# Reading a minibinder's interface with a DUF4440 protein

The starting design was a helical minibinder of 79 residues, set against a bacterial DUF4440 domain-containing protein. All structures and binding effects described here were computed, and none was measured.

Target sequence: MFNCRVTAPISRAAFFCCLALLPLASACGRQEPADTRAADEATIRDLDAQWSKTAGTNDLEATVAYYADDAALLPPNAPIAVGKPAIRVIWASLLAPGVSVSWQVSKVEVARSSDLAYLIGVYELTQKDSQGKPITDSGKLVEVWKKQADGKWKAVADIFNSDLPLPAPVEKKK

Starting design: SEDERAERQFELAVFMGEPAFRRFLAIGKPLREEGMDTSAMDELREAVEAGEYASERARRLFRESMRAINALLRRLRER

Modelled complex:
């Protein structure tokens, strides 16, 4: 009896000591959860688009609120930030004055279990140099989303890296 | 190690120029709010404003700033 539940509350006739009076067994059986992956994908795409828009408003707390409490942010060439307080430290640099950040979704894949998903996208981070000329850092990202106990989706892992080439080893004048 | 990573981050910031340093320096506010020593970062801000972000002094100040950031991130992880 691998997934059979004792279904339907055994009524006051739970005194079925006689057992010859077996009640309804209406809920005993295997049940496959409904496949919600298409709806979950749409939800995650919408959340991620709203997240990008929120980041564009420079609202640090609202931006960080998309993460789960134990999430990890993995920025390029920087320490992993675990938990919202640490993530907030990193996001302060991404929302620095004069910085504009946005991203778009390329792909969302929801696991068959409908409780985990990954997202691939591209980002642009733009700011101005000392002469007011725009400089753009473009790159790609992966996010992992997890359905929380309350049924809401939150980002649990977020990694991004730049498309900009690494500098050649810089010959410092010594 | 953390210092080796900080060195690579410094080299990248130099390559990208002043804007990369301005993004880095924005971490100073949350660093102060968490009670960390920001004196190295404040000095680095002065060097950046003077256009001296590629100097050996700026390299040292960046490394010290990264040590404070890494210490904060470790502290927050242990909560």
């Amino acid at each position: 009896m691998f997934n059979c539940r004792v279904t339907a509350p055994i009524s006051r006739a739970a005194f079925f000591c006689c057992l010859a009076l077996l009640p309804l067994a209406s809920a005993c059986g295997r049940q496959e959860p409904a496949d919600t992956r298409a709806a979950d994908e749409a939800t995650i795409r919408d959340l991620d688009a709203q997240w990008s828009k929120t980041a564009g408003t420079n609202d640090l707390e609202a931006t960080v609120a998309y993460y789960a409490d134990d999430a990890a942010l993995l920025p390029p060439n920087a320490p992993i930030a675990v938990g919202k307080p640490a993530i907030r430290v990193i996001w302060a640099s991404l929302l620095a004055p004069g910085v504009s950040v946005s991203w778009q979704v390329s792909k969302v894949e929801v696991a068959r279990s409908s409780d985990l998903a990954y997202l691939i996208g591209v980002y642009e981070l733009t700011q101005k140099d000392s002469q007011g000329k725009p400089i753009t850092d473009s790159g790609k990202l992966v996010e992992v989303w997890k359905k929380q106990a309350d049924g809401k989706w939150k980002a649990v892992a977020d990694i991004f890296n730049s498309d900009l080439p690494l500098p050649a080893p810089v010959e410092k004048k010594k | 190690s953390e210092d080796e990573r900080a060195e690579r981050q410094f080299e990248l910031a130099v390559f990208m120029g002043e804007p990369a340093f301005r993004r880095f320096l924005a971490i100073g506010k949350p660093l102060r709010e968490e009670g960390m020593d920001t004196s190295a970062m404040d000095e680095l801000r002065e060097a950046v404003e003077a256009g001296e972000y590629a100097s050996e002094r700026a390299r040292r100040l960046f490394r010290e700033s990264m040590r404070a950031i890494n210490a904060l991130l470790r502290r927050l992880r242990e909560r």

On binder helix 1, Gln9 hydrogen-bonded to the backbone of target Asn77, while Leu12, Phe15 and Met16 lay along target Leu164 and Pro167. Helix 2 ran from the strand residue Gln127 past Ala96 to the target helix bearing Val89 and Ser93. Helix 4 rested near target Pro85 and Ala86. Each mutation was compared with the working design, meaning the best so far.

## Step 1: R23H

Binder Arg23, on helix 2, lay against target Val99, Leu125 and Gln127 and hydrogen-bonded to the last. The predicted outcome of R23H for target engagement was a loss. The variant could not be placed reliably. Histidine may be too short to make the same contacts.

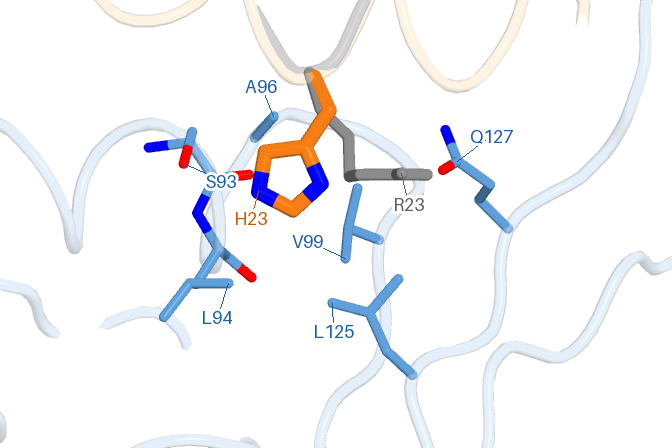
R23H laid onto the earlier pose, with the old side chain gray, the new one orange and target residues, including Val99, Leu125 and Gln127, blue. The close-ups each come from a single predicted structure, whose polar contacts are dashed; the text counts only contacts that most of the models share.

## Step 2: A26W

Binder Ala26, on helix 2, touched Ala96 in a target loop. Predicted affinity for the A26W variant went down. No convincing bound arrangement emerged, suggesting too little room for an indole ring.

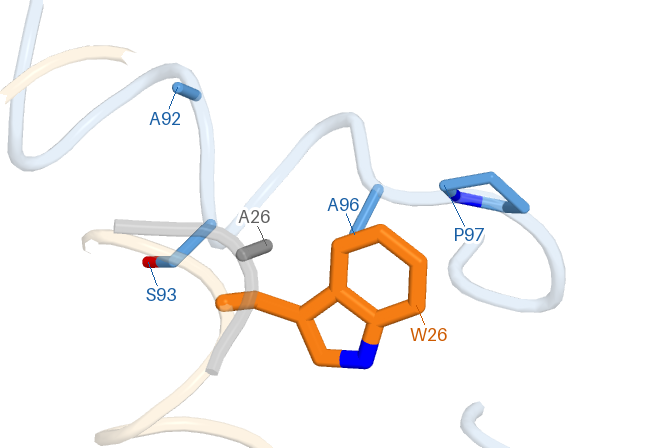
A26W beside target Ala92, Ser93, Ala96 and Pro97.

## Step 3: P19S

Binder Pro19, early in helix 2, contacted target Gln127 and Asp129, and its backbone hydrogen-bonded to Gln127. In modelled binding, P19S was about level with the working design, so proline stayed. Serine still touched Gln127 but lost the hydrogen bond and the Asp129 contact. Binder Arg22 lost its bond to the target Lys128 backbone, while binder Leu73 reached target Ala81. These contacts do not readily explain the tie.

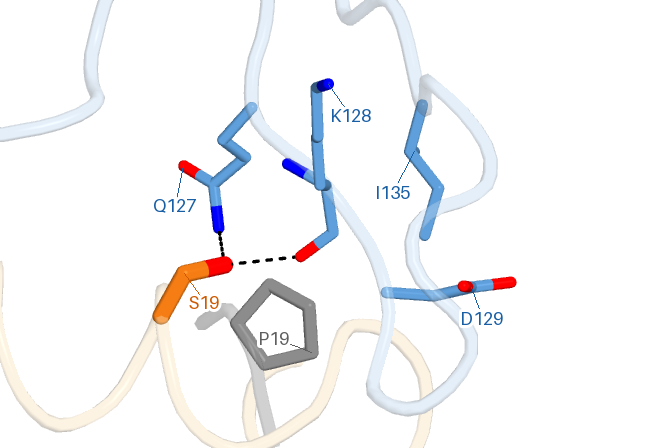
P19S beside target Gln127, Lys128, Asp129 and Ile135.

## Step 4: A26I

A26I put a branched hydrocarbon where the binder's alanine met target Ala96. The computed effect on engagement was a loss. The variant's placement was uncertain, and isoleucine's bulk may have held the helix away from the target.

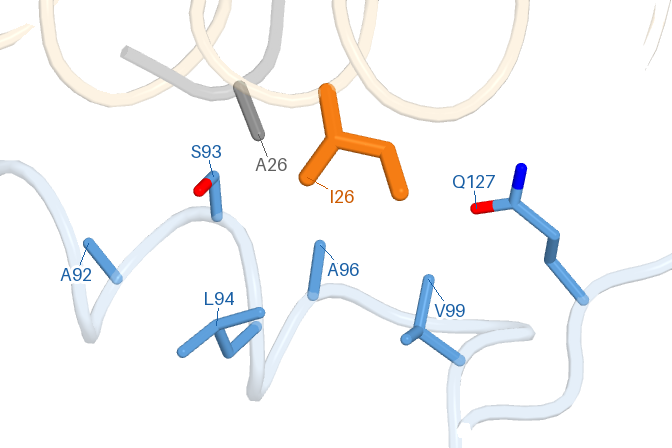
A26I with target Ser93, Ala96, Val99 and Gln127.

## Step 5: A26R

A26R replaced the same alanine, facing target Ala96, with a long, flexible, positive side chain. Predicted affinity fell. There was no dependable model of the complex, but flexibility apparently did not make up for size.

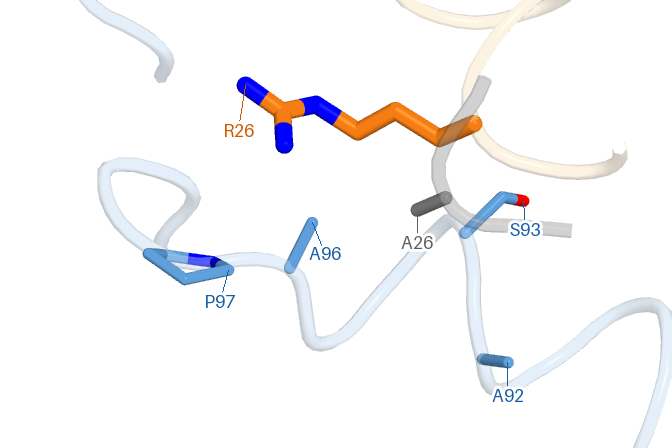
A26R near target Ala92, Ser93, Ala96 and Pro97.

## Step 6: M16S

Binder Met16, on helix 1, leaned on target Leu164. For predicted binding, M16S was a setback from the working design. No clear binding position was found. Small, polar serine probably could not replace methionine's hydrophobic surface.

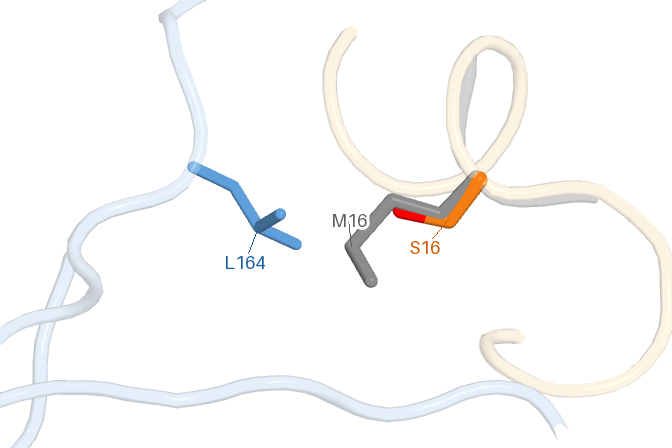
M16S laid onto the earlier pose, beside target Leu164.

## Step 7: P30V

Binder Pro30, within helix 2, sat against Val89 and Ala92 of a target helix. The predicted result of P30V was a large improvement in engagement, and it joined the working design. Valine touched Val89 but not Ala92, and binder Leu73 left target Pro79, so the contacts do not explain the gain. A plausible cause lies in the backbone: proline lacks the amide hydrogen needed for a helical hydrogen bond, and valine supplies it.

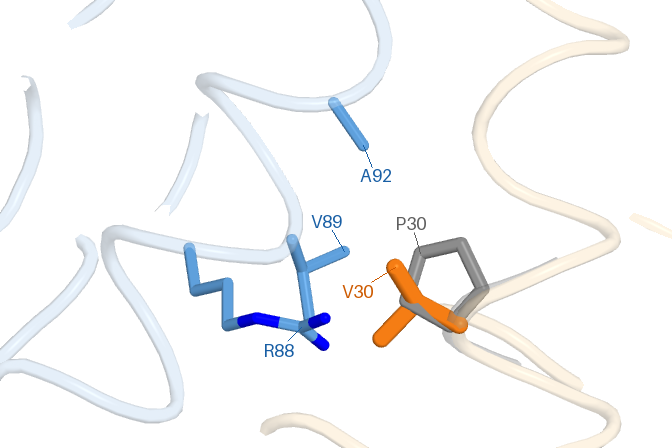
P30V beside target Arg88, Val89 and Ala92.

## Step 8: L76K

Binder Leu76, on helix 4, covered target Pro85 and Ala86. Expected affinity for the L76K variant dropped sharply. It had no trustworthy placement. These nonpolar target residues would offer lysine's charge little compensation for lost water, which may explain the drop.

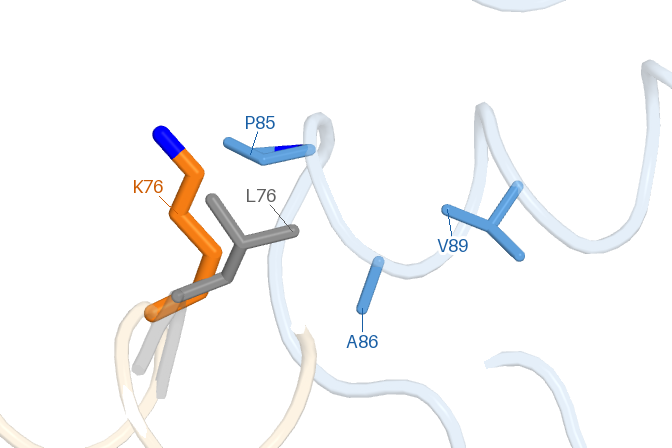
L76K with target Pro85, Ala86 and Val89.

## Step 9: P19Q

Binder Pro19 now touched target Ile135 as well as Gln127 and Asp129, with its backbone hydrogen bond intact. In computed binding, P19Q fell far behind the working design. How the variant would sit was unresolved. Since serine was tolerated, albeit before P30V, glutamine's size seems a likelier cause than the missing ring.

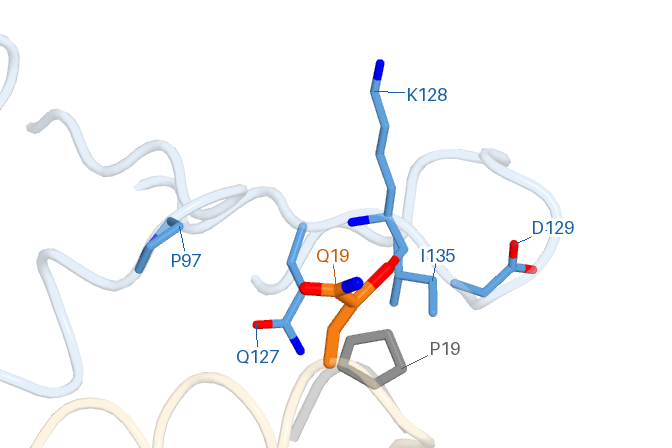
P19Q near target Pro97, Gln127, Asp129 and Ile135.

## Step 10: F15R

Binder Phe15, on helix 1, rested on Pro167 in a loop near the target's C-terminus. F15R brought a large improvement in predicted engagement and was carried forward with P30V. Arginine lay along target Leu166 and Pro169 and hydrogen-bonded to the Pro167 backbone. Elsewhere, binder Gln9 gained target Ala78, binder Ile69 gained target Val89, and binder Leu73 traded target Val89 for Pro85.

Arginine probably suited this loop because its hydrocarbon stem can cover nonpolar residues while its tip donates a hydrogen bond to a backbone carbonyl, which a phenyl ring cannot do.

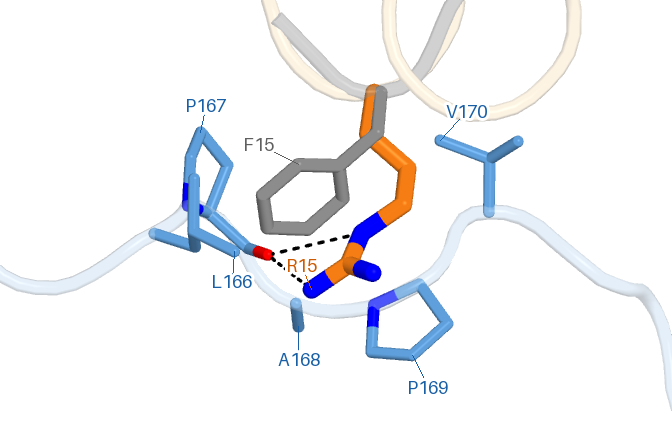
F15R, with the old binder laid onto the new pose, along target Leu166 to Val170.

## Step 11: L12R

Binder Leu12, a turn earlier on helix 1, contacted target Asn77 and Leu166. Predicted affinity declined with L12R. Arginine kept both partners but added no hydrogen bond. Binder Gln9, Val30 and Ile69 lost target Ala78, Arg88 and Val89, respectively, while binder Leu73 regained Val89. The longer, charged side chain may have disturbed the wider fit.

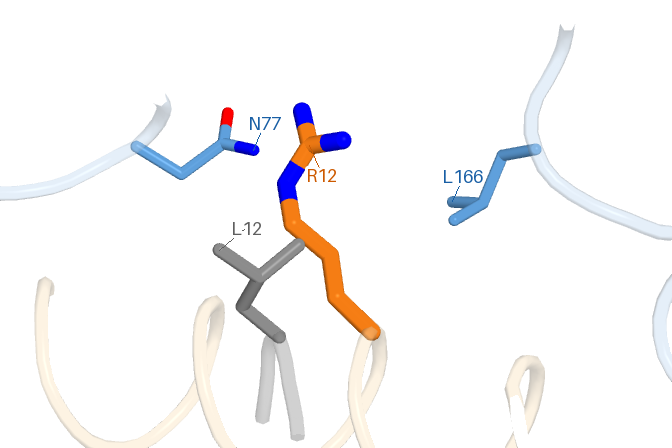
L12R beside target Asn77 and Leu166.

## Step 12: L73A

Binder Leu73, on helix 4, pressed against target Pro85 and Ala86. In modelled binding, L73A was a large setback from the working design. Alanine made no consistent contact with the target, presumably because a methyl group could not span the gap.

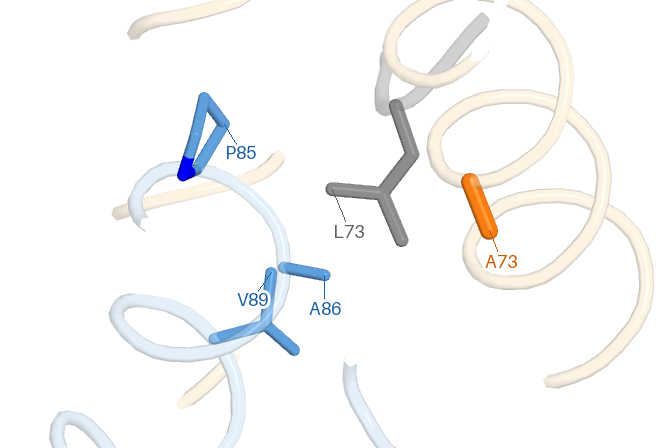
L73A with target Pro85, Ala86 and Val89.

## Step 13: F24I

Binder Phe24, on helix 2, only grazed target Ser93. The computed outcome of F24I was a large loss of engagement. Isoleucine had no lasting target contact, and the more distant contacts shifted as they had with L12R. So faint a contact hardly explains the loss. The ring may instead have supported the binder's own helix packing.

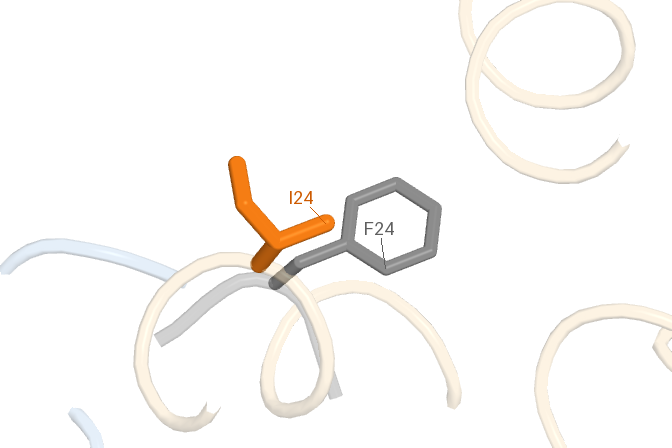
F24I, with no target residue close enough to be drawn.

## Step 14: L73Y

L73Y placed an aromatic ring where the binder's leucine met target Pro85 and Ala86. Expected affinity went down. Tyrosine touched Ala86 and Val89 but not Pro85, while binder Gln9 lost target Ala78 and binder Ile69 lost target Val89. Taken with L73A, this suggests that the site needed bulk but suited leucine's shape better.

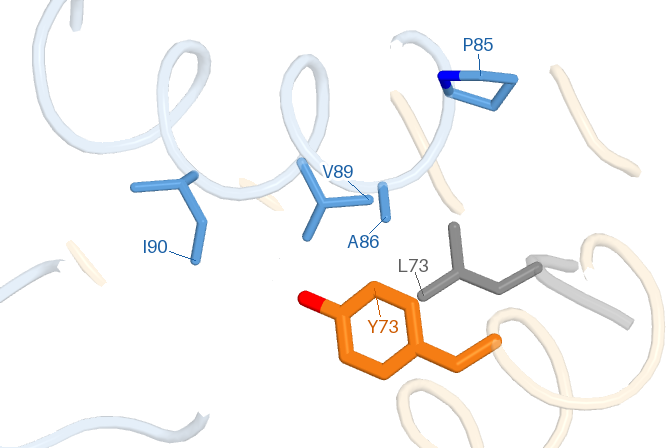
L73Y near target Pro85, Ala86, Val89 and Ile90.

## Step 15: L76A

Binder Leu76 by now touched only Pro85 on the target. For predicted binding, L76A was an improvement over the working design, and it was kept. Alanine still reached Pro85. On helix 2, binder Glu34 gained a salt bridge to target Arg88, although binder Glu33 came near the like-charged target Glu61. A small, uncharged residue may have let the binder settle into a better position.

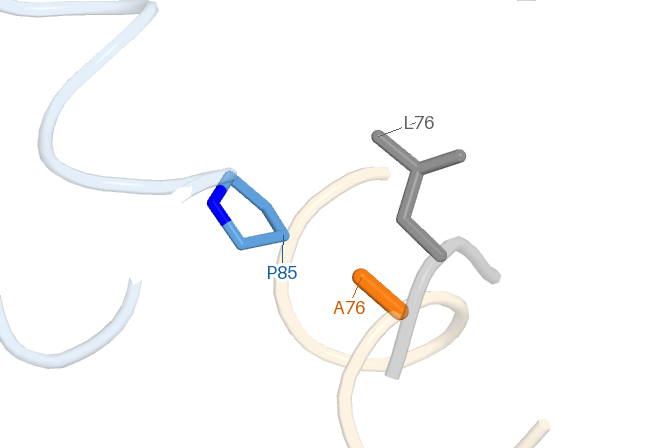
L76A beside target Pro85.

## Step 16: R23E

Binder Arg23 now lay across target Ser93, Val99 and Gln127, still hydrogen-bonded to Gln127. Predicted affinity for the R23E variant fell steeply. Glutamate kept only Ser93, and binder Gln9, Pro19 and Ile27 lost target Ala78, Ile135 and Ser93, respectively. The likely problem was that glutamate is shorter and its carboxylate cannot donate a hydrogen bond.

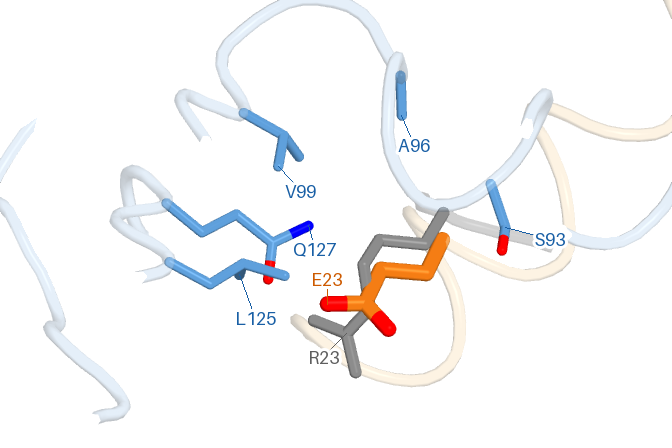
R23E with target Ser93, Val99, Leu125 and Gln127.

## Step 17: A26D

A26D introduced a short acidic side chain where the binder's alanine touched target Ala96. In computed binding, it left the variant far behind the working design. No reliable complex emerged. Aspartate probably added charge to a tight, nonpolar spot, and it also favors helices less than alanine does.

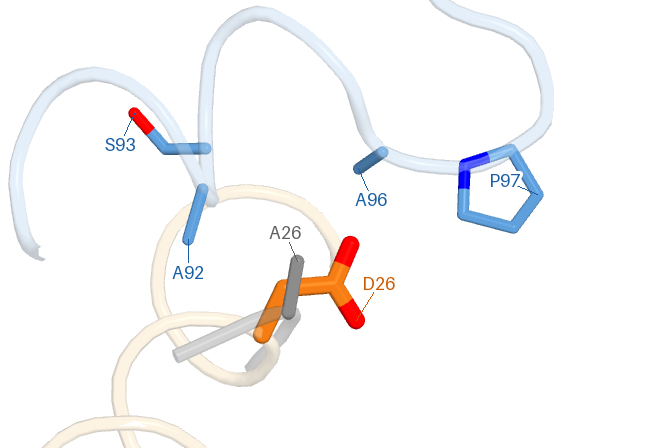
A26D beside target Ala92, Ser93, Ala96 and Pro97.

## Step 18: R23L

R23L substituted a purely hydrocarbon side chain for the binder arginine that spanned target Ser93, Val99 and Gln127. The predicted effect on engagement was a large loss. The variant's position was unclear. Together with the histidine and glutamate results, this suggests that both arginine's reach and its polar tip mattered.

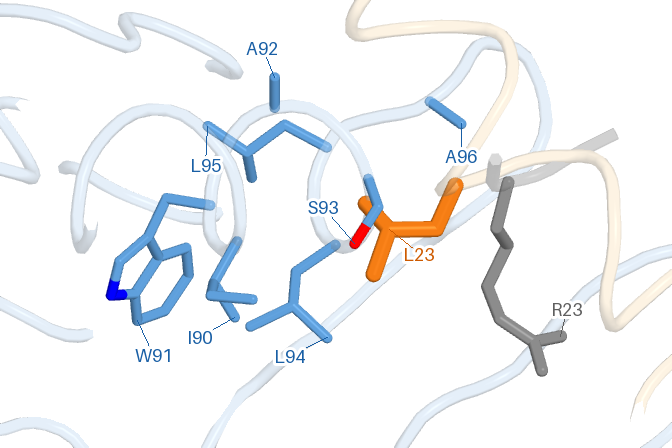
R23L laid onto the earlier pose, near target Ile90 to Ala96.

## The resulting design

The best design carried P30V, F15R and L76A. Its predicted binding was far better than that of the starting design, and its interface was modelled with confidence.

Final sequence: SEDERAERQFELAVRMGEPAFRRFLAIGKVLREEGMDTSAMDELREAVEAGEYASERARRLFRESMRAINALLRRARER

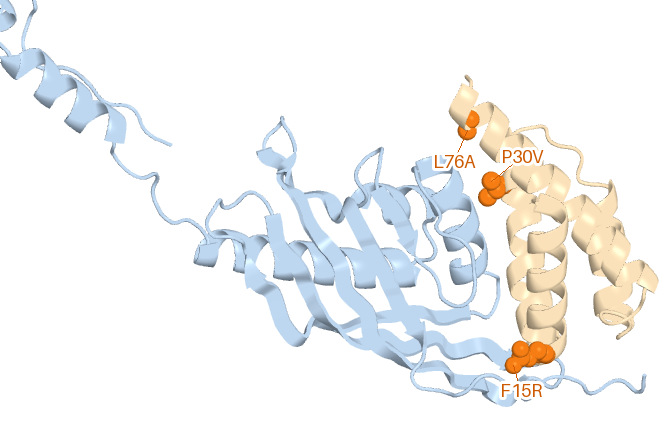
The whole final complex, with the target pale blue, the binder pale orange and the side chains changed by F15R, P30V and L76A as orange spheres.

## What this target wants from a binder

The predictions favor close nonpolar packing, supported by a few well-placed polar bonds. On helix 1, they favor leucine at 12, methionine over serine at 16, and arginine at 15 to lie along the target's Leu166 to Pro169 loop and bond to its backbone.

On helix 2, they favor a compact residue at 19, arginine at 23 to reach target Gln127, phenylalanine at 24, alanine at 26 opposite target Ala96, and valine over proline at 30. Binder Glu33 and Glu34 paired with target Arg88 in the final model, and binder Gln9 bonded to target Asn77, but these positions were never varied. On helix 4, the target's Pro85 and Ala86 patch is best served by leucine at 73 and alanine at 76.

The predictions argue against bulk or charge at binder position 26, shorter side chains at 23, glutamine at 19, and positive charge at 12 or 76. They also caution against treating a residue such as binder Phe24 as replaceable simply because it scarcely meets the target.